Mutating an antibody Fv against a DUF3168 domain-containing protein

The target was a DUF3168 domain-containing protein: MRLIQIVGFLNTVFPDISFYPLQFPYNTTGGDEAIVDVVNGGMLEKAKTKDTLTEINIQIMTRSEHPSDGEELANTMIETLHHMTGQNYEDEHILLIQAQSPNPYYNGQDEDNFFIYTTDFRLLIS

The starting Fv, with each chain numbered sequentially, was: VH: EVKLEESGGGLVQPGGSMKLSCAASGFNFEYYAMDWVRQSPEKGLEWVAEINTEENGYAIHYAESVKGRFTVSRDDSKSSVYLQMNSLRAEDTGIYYCSGGHFRYWGQGTLVTVSA VL: QVVLTQSPGIMSASPGEKVTITCSASSSDFIFYWFQQKPGTSPKLWIYSFGILASGVPARFRGSGSGTSYSLTISRMEAEDAATYYCQQIGYSRNTFGGGTKLEIK

Folding the sequences together gives this model.
């Protein structure tokens, strides 16, 4: 599953958030935006079935005009995605999504004074 | 203030051709797939076509009912999406909407009437 | 082809009644959206994904379901809720819509 497909999937799950790969675009209109980066990945094999799984670890960075909105947005992503199972998107099948911590990490403000929250997720792709 | 505005609809005879346009503003158009959806009293809402972003190779998908007759295209420099409709049939009659932002944004629609 | 079947096609409800509209899919494991449409206007995204309300949607609305069976529920009908509601499955057969449910106020 390519990064752009992960971005498309997240935009479908959360149509009120604008997800982009790697970096925020210039000339954004404000509002709730996020970037997605692939931190690492690999192939896994189930010992008993010999099926092949792909593990993809992603980081999502959200930015918001207000810190309480940013925290709420990041917590909504954790609640919605954590233990999501059995999702089809395009020709890909996502078996499981796991949040890697119970809470988002606050990363301060960017150059434009937007509040930045980071969340990490593990995706298992079959 | 996102705006999508369809144009180009009207009356056309069966077998005829028509081109619809949709002009977008107020969001980062180049980062979103764009869709055409039509509506009729008989069938309600019916998805017609999708054109993806440059980063996804401008991948295109059509509903089976229009495949081979309709062509979707986009011009990111004009923030516009187009639907070329050929070999039109009575069943193609309806209001045609463009939609963006993963169906978050909709235009007002443009009426296409295919009648002898 | 994937088919979404909405039920009922038309219904009426009095103010304060609980309303349930259902959407049945021929395939599972896809994201569902709900749209509200009033006469002379475009569809509005109303409920998305796993029951998340779109911005501005009253809290009396609820989306629920899994697998092949999904529902939109209004806990207490209000006159402004009279509209046609469409379900949509995202990603399979490229974004199939249901046939719609027209909800009228008594």
């Amino acid at each position: 599953m390519r990064l752009i497909q992960i971005v498309g999937f997240l935009n479908t799950v959360f149509p009120d958030i604008s997800f982009y790969p790697l970096q925020f675009p210039y000339n954004t209109t404000g509002g709730d935006e996020a970037i997605v980066d692939v931190v690492n990945g690999g192939m896994l094999e189930k010992a008993k079935t010999k099926d092949t799984l792909t593990e993809i670890n992603i980081q999502i960075m959200t930015r918001s005009e207000h810190p309480s909105d940013g925290e709420e947005l990041a917590n909504t992503m954790i609640e919605t995605l954590h233990h999501m199972t059995g999702q089809n998107y395009e020709d890909e099948h996502i078996l499981l999504i796991q949040a890697q911590s119970p809470n988002p990490y606050y990363n301060g403000q960017d150059e434009d004074n937007f509040f930045i929250y980071t969340t990490d997720f593990r995706l298992l792709i079959s | 203030e996102v705006k999508l505005e369809e144009s180009g609809g009207g009356l056309v005879q069966p077998g005829g051709s028509m081109k619809l346009s949709c002009a977008a503003s107020g969001f980062n158009f180049e980062y979103y797939a764009m869709d055409w959806v039509r509506q009729s009293p008989e069938k309600g809402l019916e998805w017609v076509a999708e054109i993806n972003t440059e980063e996804n190779g401008y991948a295109i998908h059509y509903a089976e009912s229009v495949k081979g007759r309709f062509t979707v295209s986009r011009d990111d420099s004009k923030s516009s999406v187009y639907l070329q409709m050929n070999s039109l049939r009575a069943e193609d009659t309806g209001i045609y909407y463009c939609s963006g932002g993963h169906f978050r944004y909709w235009g007002q629609g443009t009426l296409v009437t295919v009648s002898a | 082809q994937v088919v979404l079947t909405q039920s009922p096609g038309i219904m009426s409800a009095s103010p304060g009644e609980k309303v349930t509209i259902t959407c049945s899919a021929s395939s599972s494991d896809f994201i569902f959206y709900w749209f509200q449409q009033k006469p002379g206007t475009s569809p509005k995204l109303w409920i998305y994904s796993f029951g998340i309300l779109a911005s501005g949607v009253p809290a009396r609305f609820r989306g629920s379901g899994s697998g092949t069976s999904y529902s939109l529920t209004i806990s207490r009908m209000e006159a402004e809720d009279a509209a046609t509601y469409y379900c949509q499955q995202i990603g399979y057969s490229r974004n199939t819509f249901g046939g719609g449910t027209k909800l009228e106020i008594k």

All structures and outcomes here were computed, and none was tested at the bench.

The first candidate combined heavy N28P and light D29V. Heavy N28 had hydrogen-bonded to target Y20, while light D29 had rested against target G86 and bonded to N88 through its own backbone. The variant's predicted binding fell far short of the starting design's, which remained the baseline. No reliable pose emerged, but proline could not have kept the amide's hydrogen bond, and valine may have disturbed the light-chain loop.

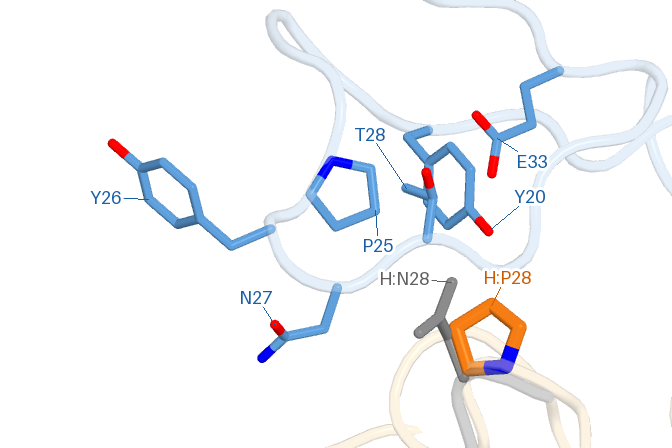
Heavy N28P is overlaid on the earlier pose near target Y20 and P25, with the old side chain gray, the new one orange and target residues blue. In every panel, a dashed line is a polar contact in that particular model; only those that persist from model to model count as bonds in the text.

Next came light Y33W and Y48D. Light Y33 had bonded to the backbone of target T12, and the framework residue Y48 had covered target V13 through D16. I'd call the pair a heavy loser for predicted binding. Its placement was uncertain, though aspartate plausibly sacrificed aromatic packing and brought a like charge near target D16.

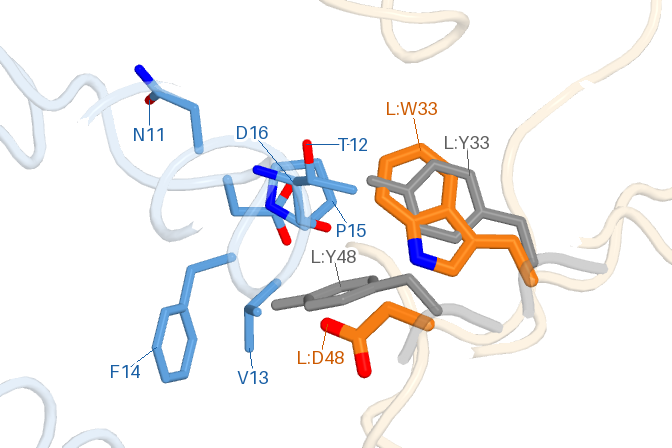
Light Y33W and Y48D are overlaid on the earlier pose beside target N11 through D16.

Heavy G101K added a side chain in CDR-H3, where glycine had only grazed target P15. Following this mutation, the target was predicted to be bound far better, and the candidate became the baseline. The lysine hydrogen-bonded to the backbone of target P15 and I17 and lay against S18. Its length probably let its amino group reach carbonyls that glycine could not.

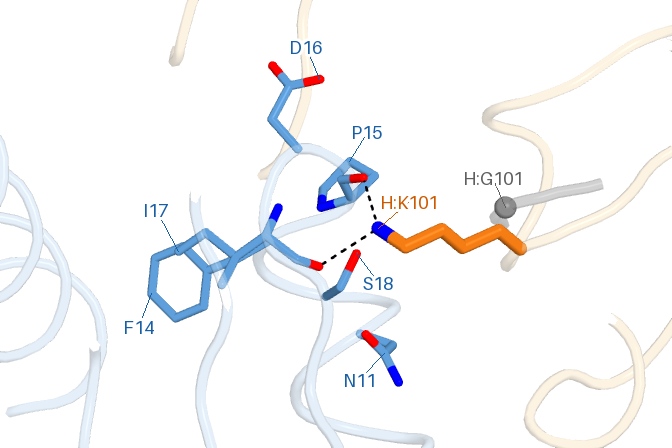
Heavy G101K is shown with target P15, I17 and S18.

Light A54N and G91V enlarged two small residues, the former marginally touching target D16 and the latter target N88 and E90. In modelled binding, this variant greatly underperformed the baseline and was dropped. Without a dependable pose, crowding or lost glycine flexibility could only be guessed at.

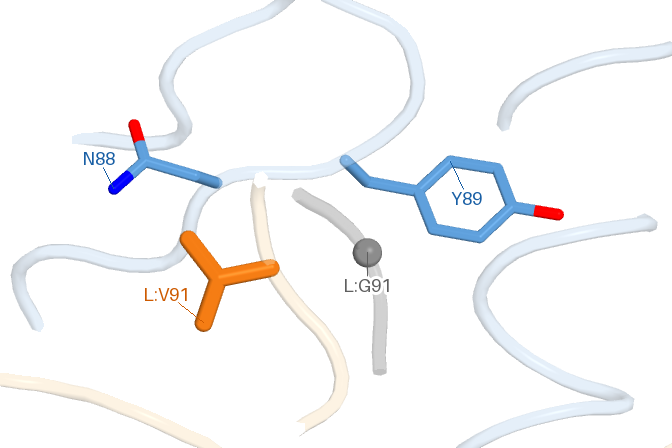
Light G91V is overlaid on the earlier pose near target N88 and Y89.

Heavy Y32F and E55L changed a CDR-H1 residue against target N11 and a CDR-H2 residue against target I4. I'd call these a winner for predicted binding, and both joined the baseline. The phenylalanine touched target N11, S18 and Y20, while the leucine stayed on I4. Less polar side chains may have suited target Y20 and I4, although neither mutation was tested alone.

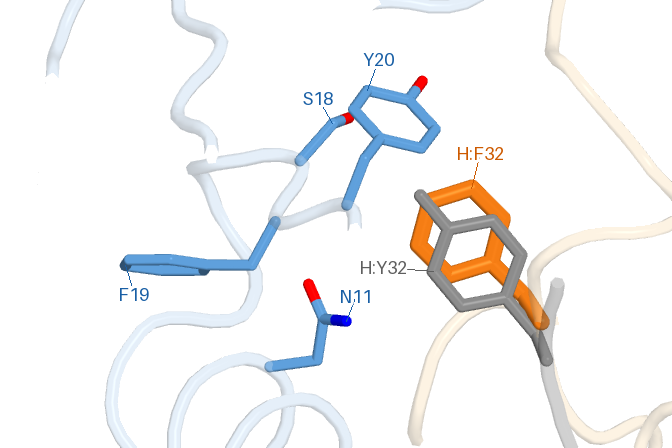
Heavy Y32F is shown with target N11, S18 and Y20.

Heavy N28P returned alongside light F30N. Heavy N28 had contacted target Y20 and P25, and light F30 had skimmed target Q87 and N88. With both mutations, the target was expected to be bound about as well as by the baseline, which was kept. Both new residues made only glancing contact, suggesting that the hydrogen bond to target Y20 was dispensable here.

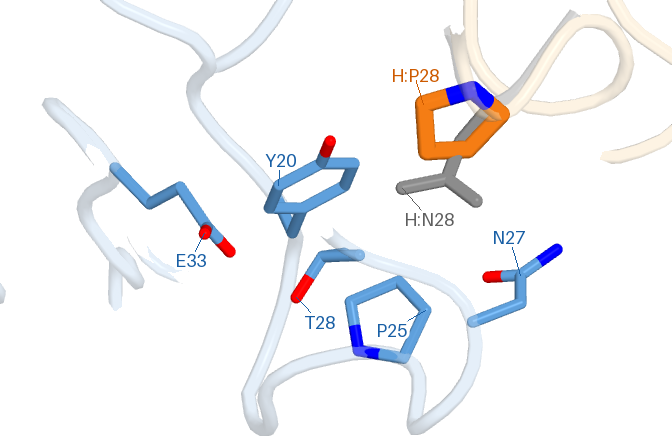
Heavy N28P is shown with target Y20, P25 and T28.

Light Y48M alone replaced the ring lying across target V13, F14, P15 and D16. The variant's computed binding trailed the baseline's by a wide margin, and it could not be placed reliably. A flexible hydrophobic chain was apparently no substitute for tyrosine's broad, flat face.

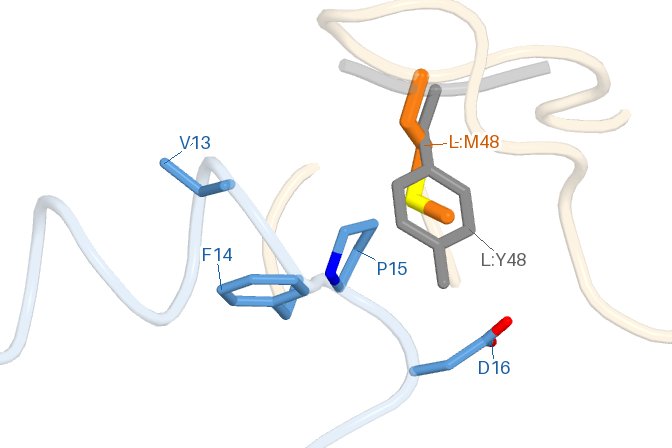
Light Y48M is overlaid on the earlier pose beside target V13 through D16.

Heavy R104K was then paired with light F30N. The arginine had touched target P15 and formed a salt bridge with D16, while the phenylalanine had brushed target Q87 and N88. I'd call this neutral for predicted binding, and the baseline stood. Lysine preserved the packing and the salt bridge, so either positive side chain seemed adequate. Light N30 remained peripheral.

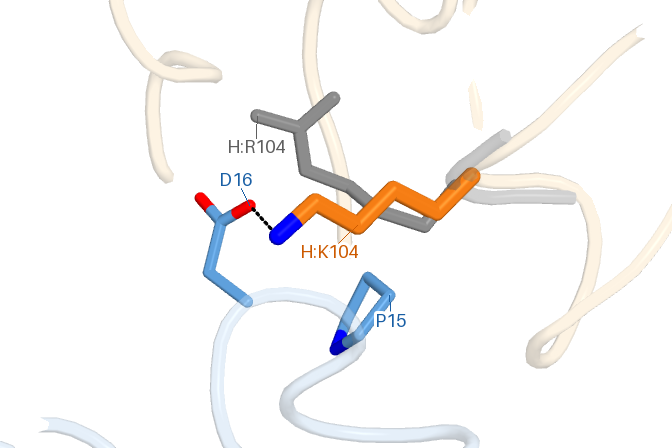
Heavy R104K is shown with target P15 and D16.

Light F30Y and Y33V both altered CDR-L1, where F30 had sat at the edge of the interface and Y33 had bonded to the target T12 backbone and touched P15. Following these mutations, the target was predicted to be bound about equally well, and neither was kept. Light Y30 settled against target N88, whereas light V33 had no lasting contact. A gain may have offset a loss, or both may have mattered little.

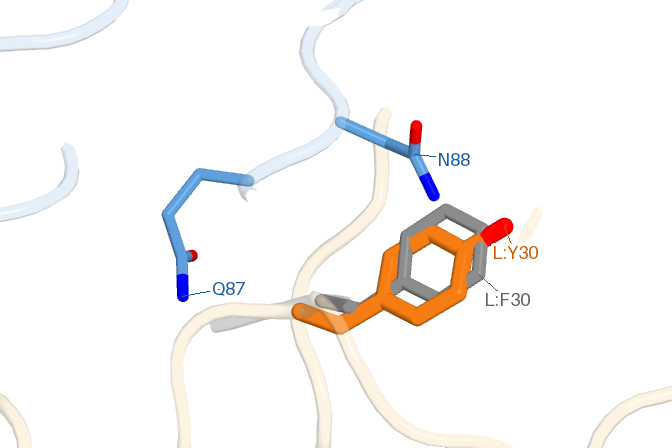
Light F30Y is shown with target Q87 and N88.

Heavy H102Q came with light F50A. The histidine had touched target N11 and hydrogen-bonded to T12, while the phenylalanine had scarcely reached target Q87. This variant outperformed the baseline in modelled binding and replaced it. Glutamine kept the packing without the hydrogen bond, and alanine made no stable contact, so the mutated sites did not explain the gain. The loops may have settled differently: light S55 and Y92 gained hydrogen bonds to target D16 and N88, respectively, although other contacts were lost.

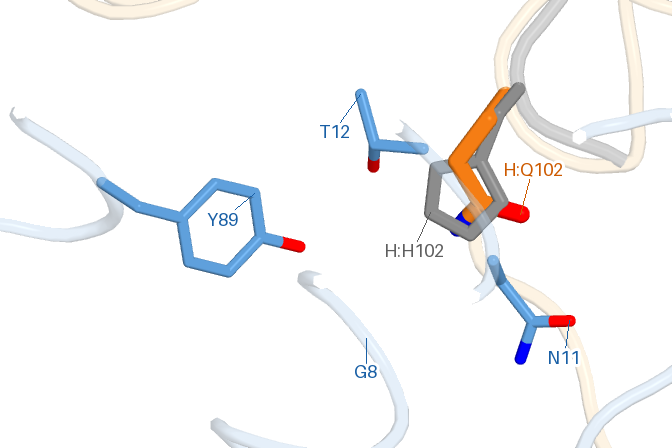
Heavy H102Q is shown with target G8, N11 and T12.

Light Y48M was retried with light I52Y. Light Y48 had still covered target V13 through D16, and light I52 had leaned on target T80. I'd call the combination a big loser for predicted binding. No trustworthy pose resulted, but losing the light Y48 ring could have sufficed, as it had before, leaving the effect of I52Y unknown.

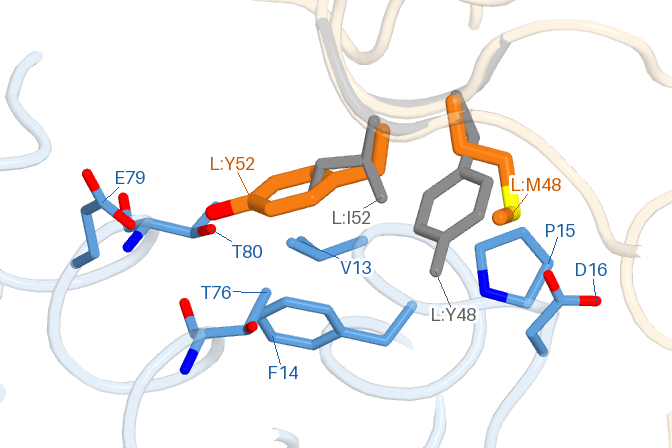
Light Y48M and I52Y are overlaid on the earlier pose near target V13 through D16 and T80.

Heavy Y31S removed a ring resting on target Y20 and P25, while light F30W enlarged one that had grazed target Q87. After these mutations, the target was expected to be bound far worse than by the baseline, and the pose was unresolved. Since light position 30 had tolerated other changes, the missing tyrosine was the likelier cause, though tryptophan's bulk could not be excluded.

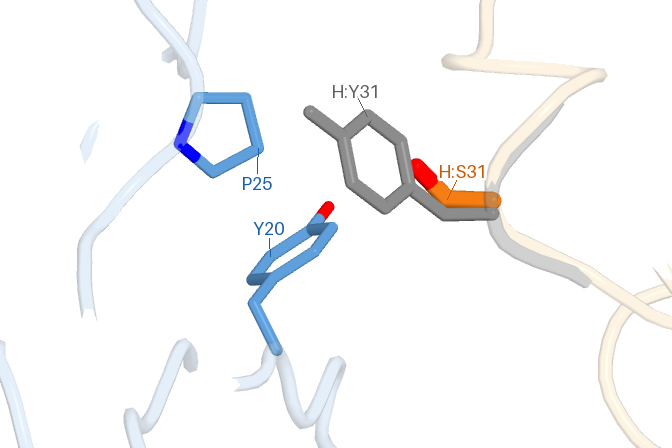
Heavy Y31S is overlaid on the earlier pose beside target Y20 and P25.

Light D29V was next tried alone, replacing the aspartate that had touched target G86 and paired backbones with N88. The variant's predicted binding underperformed the baseline's. Valine held no steady contact, and nearby light I31 lost its hold on target F9. Branching close to the backbone may have shifted the loop, which is one way a side chain can disrupt bonds it does not itself make.

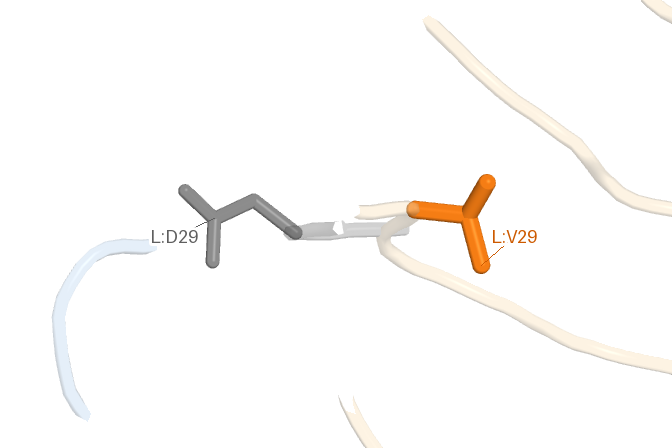
Light D29V is shown with the old binder overlaid on the new pose and no target residue near enough to draw.

Light D29N changed that same aspartate beside target G86 and N88, and light I52N replaced the isoleucine against target T80. I'd call this pair a loser for computed binding, so the baseline stayed. Light N29 retained the backbone bonds, but light N52 hardly reached target T80, and light Y48 and S55 lost contacts with target D16. Weaker packing around CDR-L2 was a plausible cause, though the lost charge at light position 29 might also have counted.

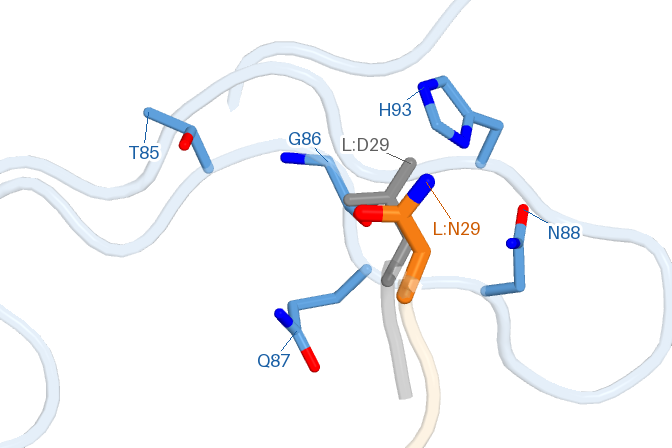
Light D29N is shown with target G86, Q87 and N88.

Light I31Q put a polar side chain where isoleucine had nestled against F9, T12 and V13 on a target helix. Following this mutation, the target was predicted to be bound worse than by the baseline. Glutamine gained a hydrogen bond to target Q87 but no longer touched F9, and light S55 and Y92 lost hydrogen bonds. The new bond apparently did not repay those losses.

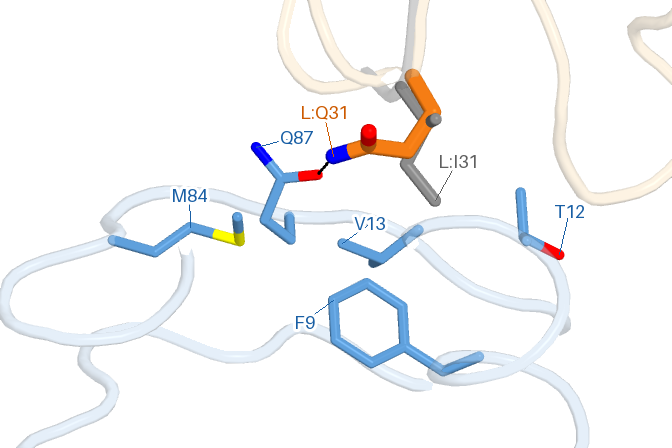
Light I31Q is shown with target F9, T12, V13 and Q87.

The best design carried heavy Y32F, E55L, G101K and H102Q with light F50A, and was predicted to bind far better than the start: VH: EVKLEESGGGLVQPGGSMKLSCAASGFNFEYFAMDWVRQSPEKGLEWVAEINTELNGYAIHYAESVKGRFTVSRDDSKSSVYLQMNSLRAEDTGIYYCSGKQFRYWGQGTLVTVSA VL: QVVLTQSPGIMSASPGEKVTITCSASSSDFIFYWFQQKPGTSPKLWIYSAGILASGVPARFRGSGSGTSYSLTISRMEAEDAATYYCQQIGYSRNTFGGGTKLEIK

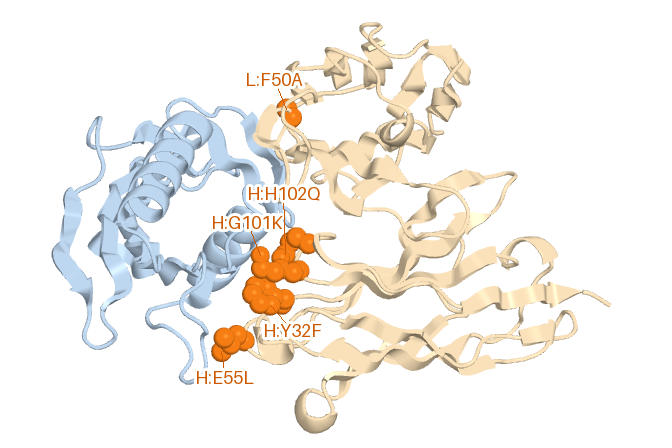
The final complex is shown with the target pale blue, the binder pale orange and the mutated side chains as orange spheres.

Overall, the predictions favored a binder that surrounded target V13 through S18. They preferred a long hydrogen-bond donor, lysine, at heavy 101, the only gain traced to a single mutation, and tyrosine's ring at light 48. Either arginine or lysine served at heavy 104, opposite target D16. Nearby, they favored hydrophobic isoleucine at light 31 and aspartate at light 29, with its backbone paired to target N88. Evidence from paired mutations also supported aromatic rings at heavy 31 and 32, aliphatic side chains at heavy 55 and light 52, and glutamine at heavy 102 together with alanine at light 50. Heavy 28 and light 30 appeared more forgiving. The predictions argued against removing the rings at light 48 or heavy 31, placing valine at light 29, enlarging light 54 and 91 together, and exchanging well-packed isoleucines for polar residues.